Engineer: The target is the carrier domain of the nonribosomal peptide synthetase vlms from Lecanicillium sp.: APRTTMEKKLRDLFAATLQLTPDNFGINDSFFRLGGDSVAAMKMTAAARALDLPLSVVDIFRFPILADLAEATELKC

The starting nanobody, numbered sequentially along its chain, is: EVQLVESGGRLVRTGGSLRLSCAASGSLSRLKEVGWFRQAPGKEREVVALINVGDGSTWHADFVKGRFTISRDNAKNTVYLQMNSLKPEDTAVYYCAAIEEKTDRSYWGQGTQVTVSS

Analyst: All structures and outcomes here are computed predictions, not measurements.

Engineer: The first round is G35Y, in CDR1, where the binder's Gly35 only grazes target Phe61. What's the verdict?

Analyst: Predicted to be strongly detrimental. No reliable binding arrangement emerges, so there are no new contacts to describe. A tyrosine ring probably needs more room than this spot offers.

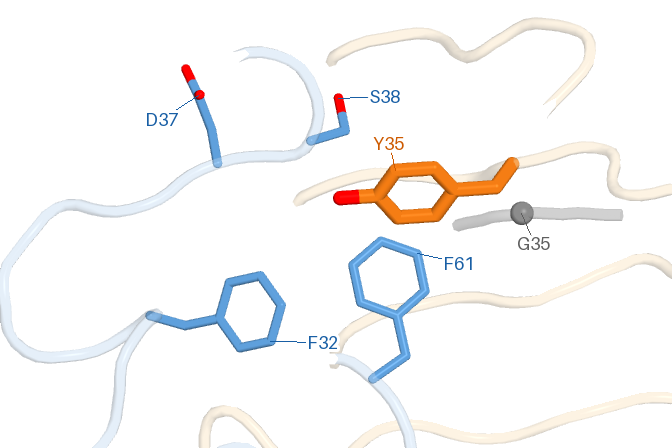
G35Y near target Phe32, Asp37, Ser38 and Phe61, with the old side chain gray, the new one orange and target residues blue. Throughout, dashed lines are the polar contacts of just the one model drawn; the text follows the consensus of the predictions, so the two can differ.

Engineer: Trp59, in the binder's CDR2, rests against target Met42. Would ordering W59F give me a better binder than I have now?

Analyst: No, an equivalent one is predicted, so the baseline stays. Phe59 still meets Met42, which suggests the smaller ring does much the same job.

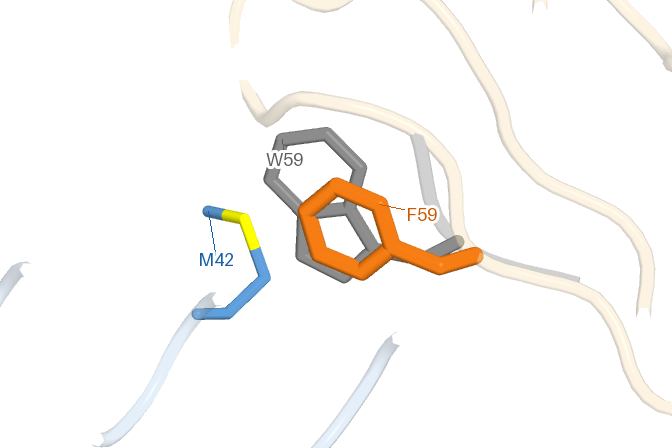
W59F beside target Met42.

Engineer: In CDR3, Ala97 brushes target Phe61, while Asp104 hydrogen-bonds to target Ser30 and Arg33, forms a salt bridge with that arginine and touches Phe32. How's binding affected by A97V+D104Q?

Analyst: Negatively, in the prediction, and the complex is too uncertain to read. Losing the charge or crowding Phe61 could be responsible, but the edits can't be separated.

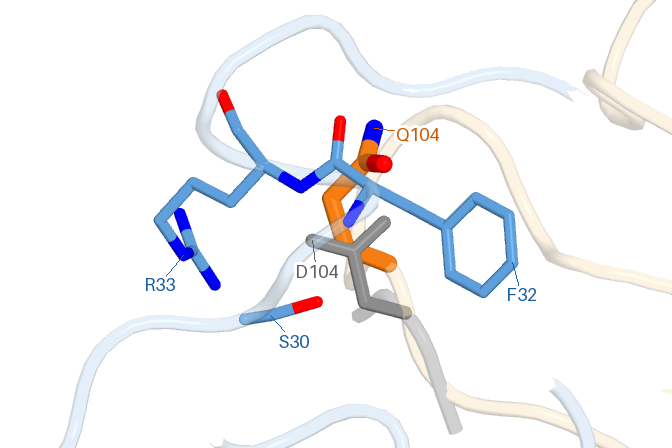
D104Q with target Ser30, Phe32 and Arg33.

Engineer: Next door in CDR3, Thr103 makes only marginal contact with target Arg33. Verdict on T103D?

Analyst: Neutral, as modelled. Asp103 finds no consistent partner on the target. Placing a negative charge near an arginine apparently isn't enough to make a salt bridge.

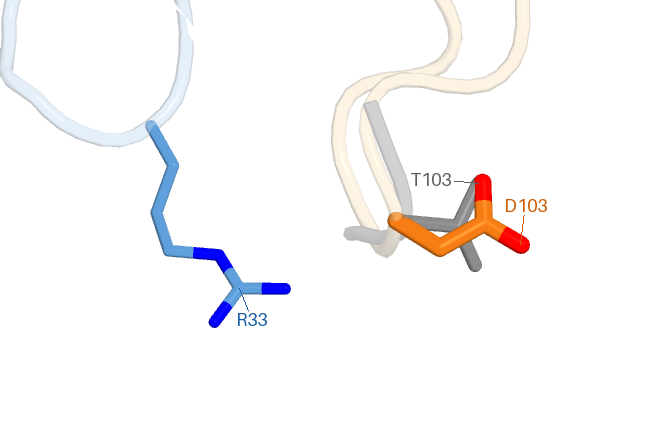
T103D near target Arg33.

Engineer: Back to the binder's Trp59, lying against target Met42. Would W59I give me a better binder?

Analyst: Yes, a better one is predicted, and W59I enters the baseline. Ile59 keeps Met42 and also reaches target Ser38 and Val39. A compact, branched side chain seems to fit this helix better than either flat ring. Elsewhere, binder Lys32 loses a hydrogen bond to the backbone of target Phe32, while the backbone of binder Lys102 gains one to target Arg33.

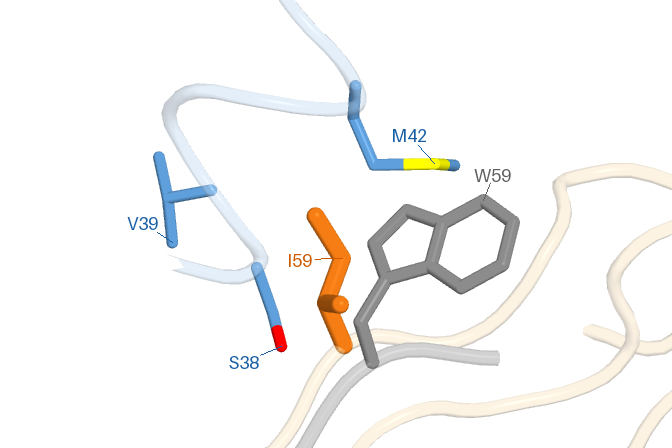
W59I with target Ser38, Val39 and Met42.

Engineer: The binder's Thr103 still only skims target Arg33. How's binding affected by T103G?

Analyst: Positively, by the prediction, so T103G is carried forward too. The Gly103 backbone hydrogen-bonds to target Ser30, while the bond from binder Lys102 to Arg33 disappears. Binder Trp108 also gains contact with target Phe61. Glycine may let the loop take a shape that is harder for threonine or aspartate.

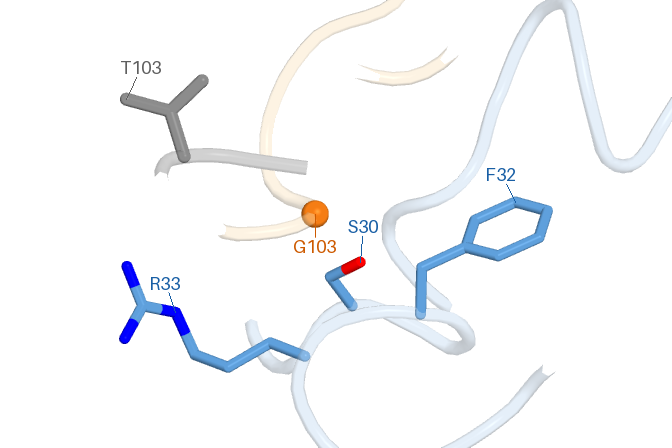
T103G with target Ser30, Phe32 and Arg33, the old binder overlaid on the new pose.

Engineer: Glu33 in CDR1 touches target Phe32, Asp37, Ser38 and Phe61, hydrogen-bonding to the serine's side chain and backbone. Ile99 in CDR3 sits against the same phenylalanines. Verdict on E33Q+I99M?

Analyst: Detrimental, as computed. Gln33 keeps only Phe32 and Asp37, while Met99 holds both rings and adds target Pro64. The cost might come from position 33 drawing away from Phe61 and Ser38, or from a more flexible side chain at 99. Neither edit is kept.

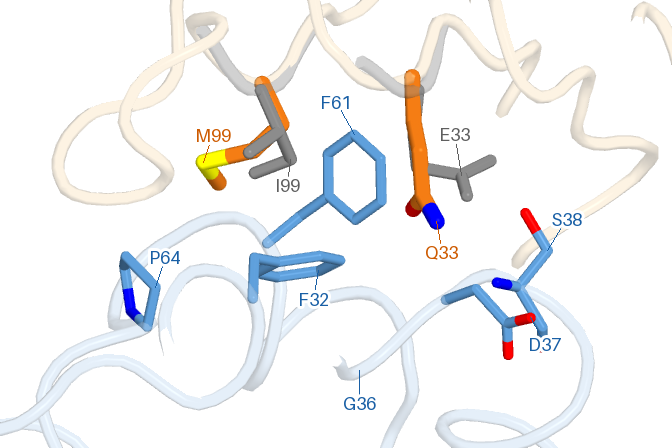
E33Q+I99M among target Phe32, Asp37, Ser38, Phe61 and Pro64.

Engineer: Take that same Glu33, bonded to target Ser38, along with CDR2's Leu50, which leans on target Ser38 and Phe61. Would ordering E33R+L50F get me a better binder?

Analyst: No, a far worse one is expected. The nanobody has no dependable placement on the target. Both replacements are bulkier and face the same patch, so crowding is plausible, though the charge reversal could also matter.

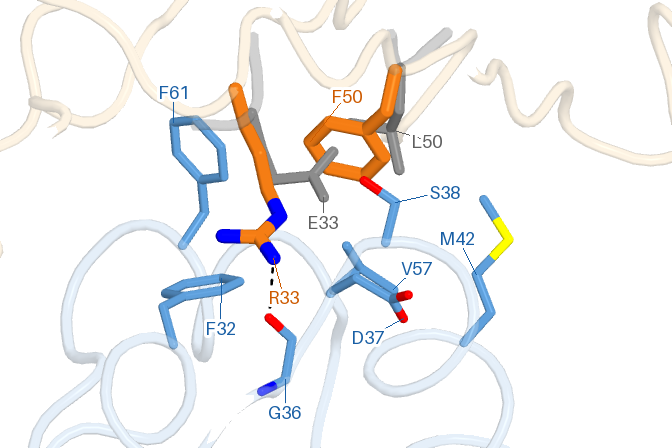
E33R+L50F with target Phe32, Asp37, Ser38, Met42, Val57 and Phe61.

Engineer: Binder Ile59 covers target Ser38, Val39 and Met42, and binder Asp104 pairs with target Arg33. How's binding affected by I59M+D104I?

Analyst: Negatively, according to the prediction. Met59 retains only Met42. Ile104 cannot form the salt bridge and merely brushes target Ser30, Arg33 and Pro64. Either loss could explain the drop.

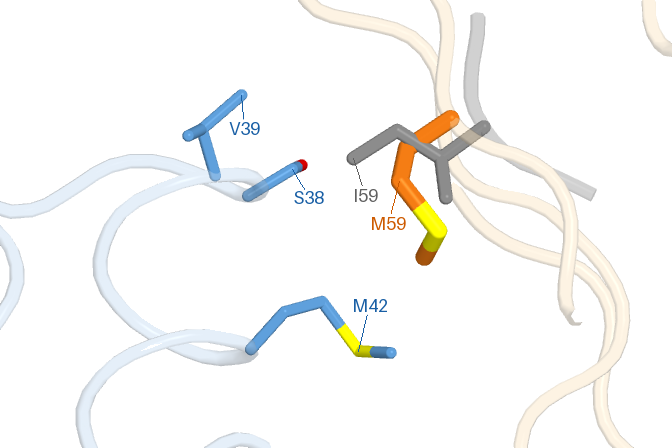
I59M beside target Ser38, Val39 and Met42.

Engineer: Next is E33I+K102R. Binder Glu33 has its hydrogen bonds to target Ser38 and its contacts with Phe32, Asp37 and Phe61, while CDR3's Lys102 hardly reaches target Arg33. Verdict?

Analyst: Predicted to be beneficial, and both edits join the baseline. Ile33 lies against Phe32, Asp37 and Phe61. It gives up the bonds to Ser38, but binder Asn52 now bonds to that serine's backbone. In the framework, Phe37 gains target Val57 and Val47 gains target Met42, though Trp108 leaves Phe61.

A nonpolar side chain plausibly suits aromatic and acidic neighbours better than glutamate does. Arg102 sits near the like charge of Arg33, which offers no obvious benefit, but this round alone can't assign the credit.

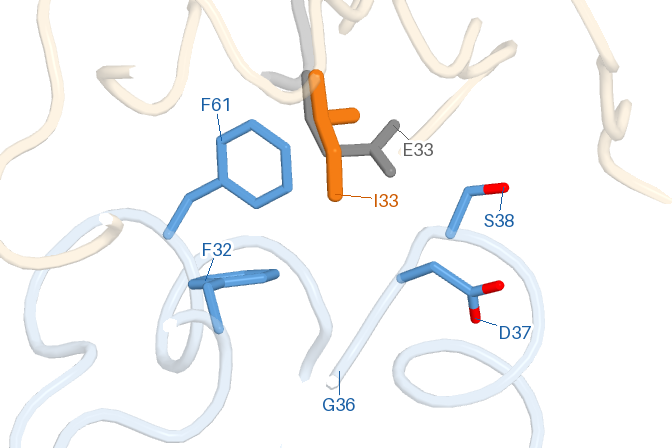
E33I with target Phe32, Gly36, Asp37, Ser38 and Phe61.

Engineer: The binder's Gly103 bonds through its backbone to target Ser30. How's binding affected by G103M?

Analyst: Negatively, as modelled. The bond goes, and Met103 makes no lasting contact in its place. That supports the idea that this position needs backbone freedom more than a side chain.

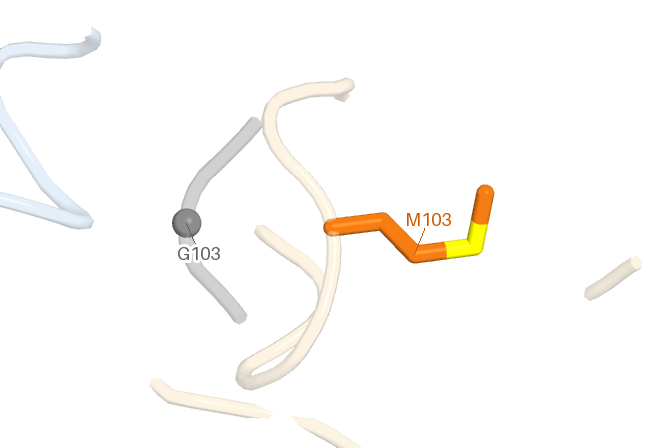
G103M, the old binder overlaid on the new pose, with no target residue near enough to draw.

Engineer: Lys32 in CDR1 lies along the target's Phe32. Would K32Y give me a better binder?

Analyst: No, the prediction is an equivalent binder, so lysine stays. Tyr32 keeps Phe32 and adds target Gly36, hydrogen-bonding to its backbone. The extra contacts bring no clear gain, and they don't reveal why.

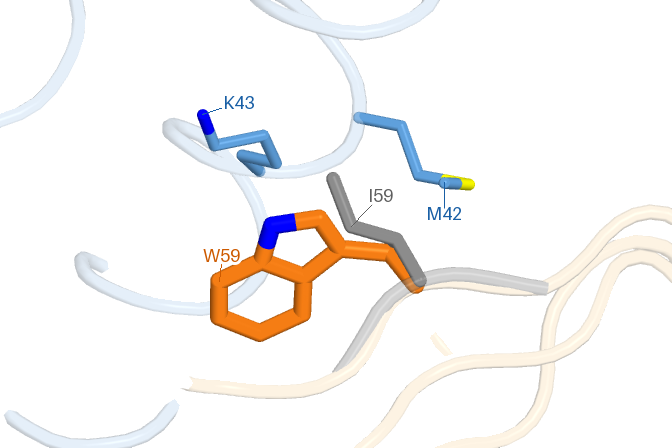
K32Y near target Phe32, Gly35, Gly36 and Asp37.

Engineer: Binder Ile99 presses against target Phe32 and Phe61. Verdict on I99V?

Analyst: Detrimental, in the prediction. Val99 touches the same rings, so the partners alone don't explain it. Being a carbon smaller, valine may fill the space less snugly.

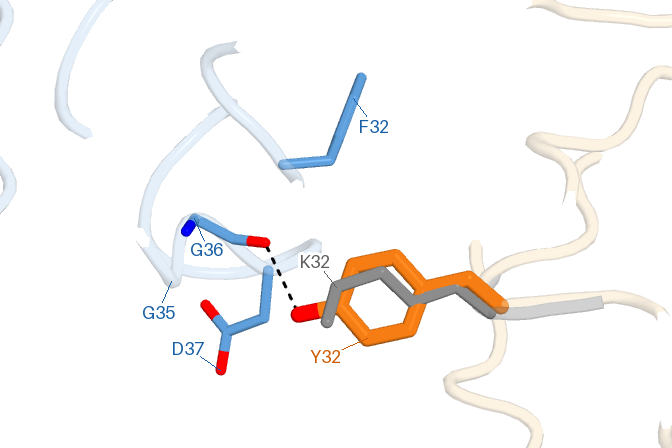
X



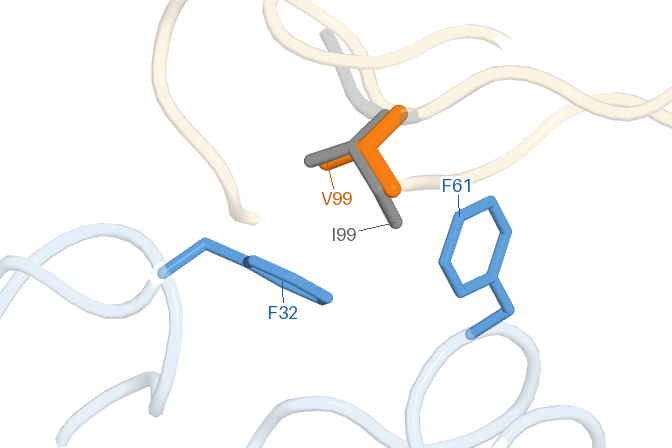
I99V with target Phe32 and Phe61.

Engineer: With binder Ile99 on those rings and binder Ile59 on target Ser38, Val39 and Met42, would ordering I59V+I99W improve on what I have?

Analyst: No, it's predicted to be far worse. Val59 loses Val39, while Trp99 keeps the rings and extends to target Arg33. Binder Lys32 comes off target Phe32, and binder Gly103 loses its bond to target Ser30. The large tryptophan may displace its neighbours, though the shorter valine could share the blame.

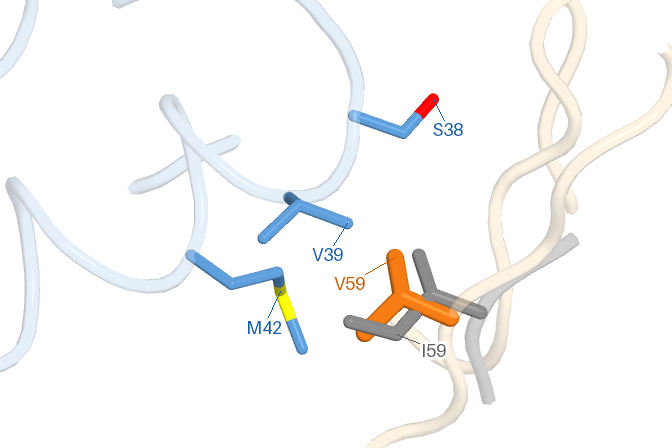
I59V beside target Ser38, Val39 and Met42.

Engineer: The binder's Arg102 sits close to another positive charge, target Arg33. How's binding affected by R102S?

Analyst: It isn't, really, in the prediction, and Arg102 stays. Ser102 only grazes Arg33. Since the arginine seems dispensable, E33I probably supplied the gain when the two arrived together.

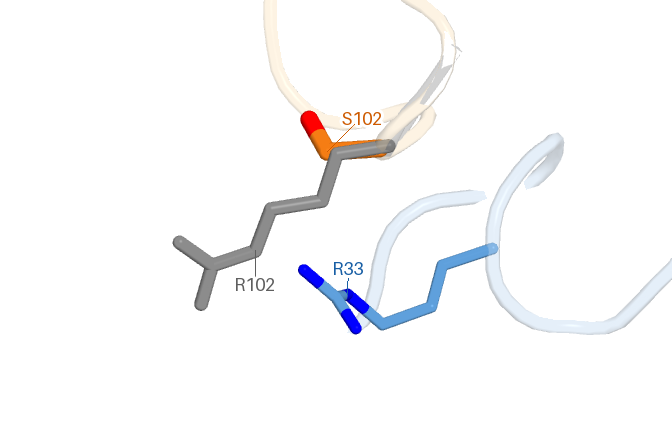
R102S near target Arg33.

Engineer: Leu50 in CDR2 contacts target Ser38 and Phe61. Verdict on L50I?

Analyst: Computed to be detrimental. Ile50 has the same partners, so the contacts leave the cause open. Branching closer to the backbone may fit this spot less well, even at the same size.

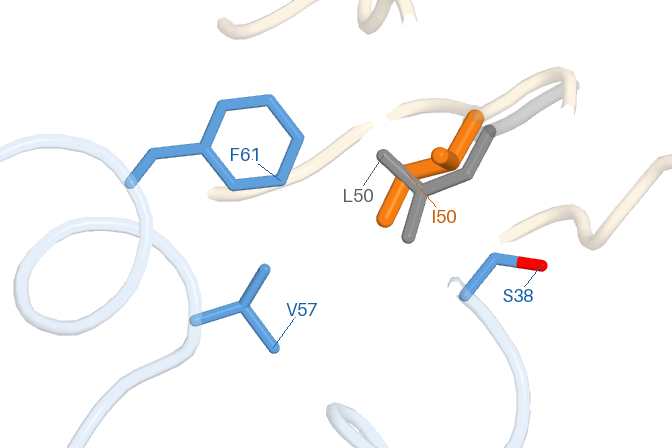
L50I with target Ser38, Val57 and Phe61.

Engineer: Asn52, also in CDR2, hydrogen-bonds to the backbone and side chain of target Ser38. Would N52G give me a better binder?

Analyst: No, an equivalent one is expected, and the baseline holds. Gly52 has no stable contact with the target. The asparagine's bonds may be worth little more than the bonds to water they replace.

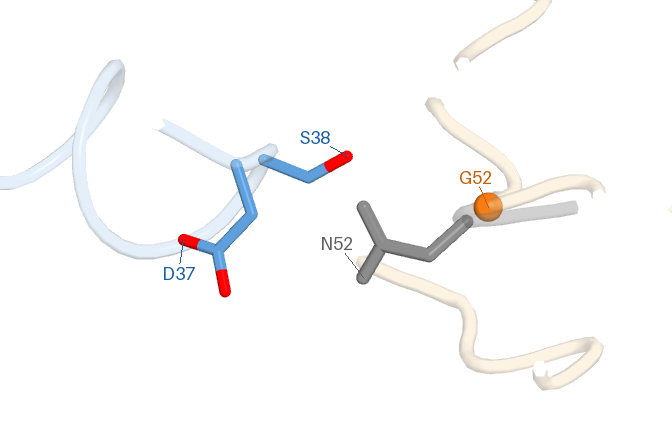
N52G near target Asp37 and Ser38.

Engineer: In CDR3, Ala97 now sits against target Phe61, and Asp104 keeps its salt bridge to target Arg33. How's binding affected by A97F+D104W?

Analyst: Very negatively, by the prediction, with no trustworthy complex to inspect. As with A97V+D104Q, position 97 grows while 104 loses its charge, so crowding, the missing salt bridge or both could be the cause.

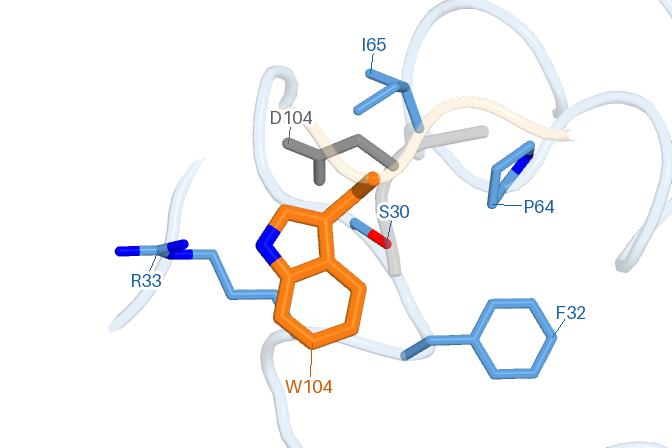
D104W with target Ser30, Phe32, Arg33, Pro64 and Ile65.

Engineer: Which design comes out best overall?

Analyst: The baseline carrying E33I+W59I+K102R+T103G, which is predicted to be far better than the start and has a confidently modelled interface: EVQLVESGGRLVRTGGSLRLSCAASGSLSRLKIVGWFRQAPGKEREVVALINVGDGSTIHADFVKGRFTISRDNAKNTVYLQMNSLKPEDTAVYYCAAIEERGDRSYWGQGTQVTVSS

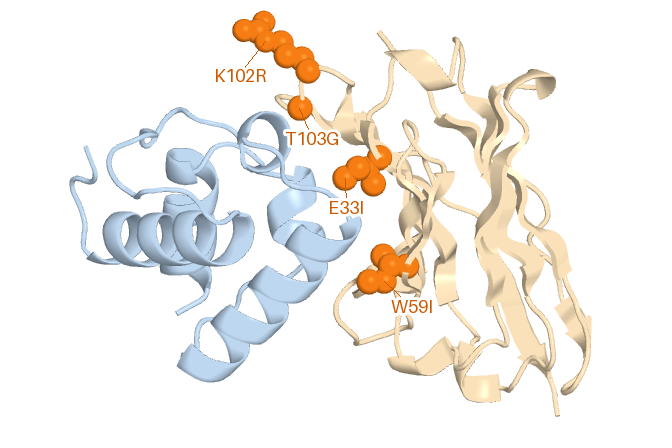
The whole final complex, target pale blue and binder pale orange, with side chains that differ from the start as orange spheres.

Engineer: So what does this target want from a binder?

Analyst: The predictions favor closely fitted nonpolar side chains around target Phe32 and Phe61, supplied by binder Ile33, Leu50 and Ile99. Shape matters, since even L50I and I99V lose ground. At binder position 59 they favor isoleucine over an aromatic ring, spanning target Ser38, Val39 and Met42. Framework Phe37, Val47 and Trp108 cover the area around target Val57 and Val58, though no round tests them.

In CDR3, they favor Gly103, whose backbone reaches target Ser30, and probably Asp104 opposite target Arg33, although that aspartate is never changed alone. Binder positions 32, 52 and 102 tolerate the replacements tried.

The main thing to avoid appears to be bulk near target Phe61. Tyrosine at binder position 35 is predicted to do far worse, as are the paired edits that put large residues at 50, 97, 98 or 99.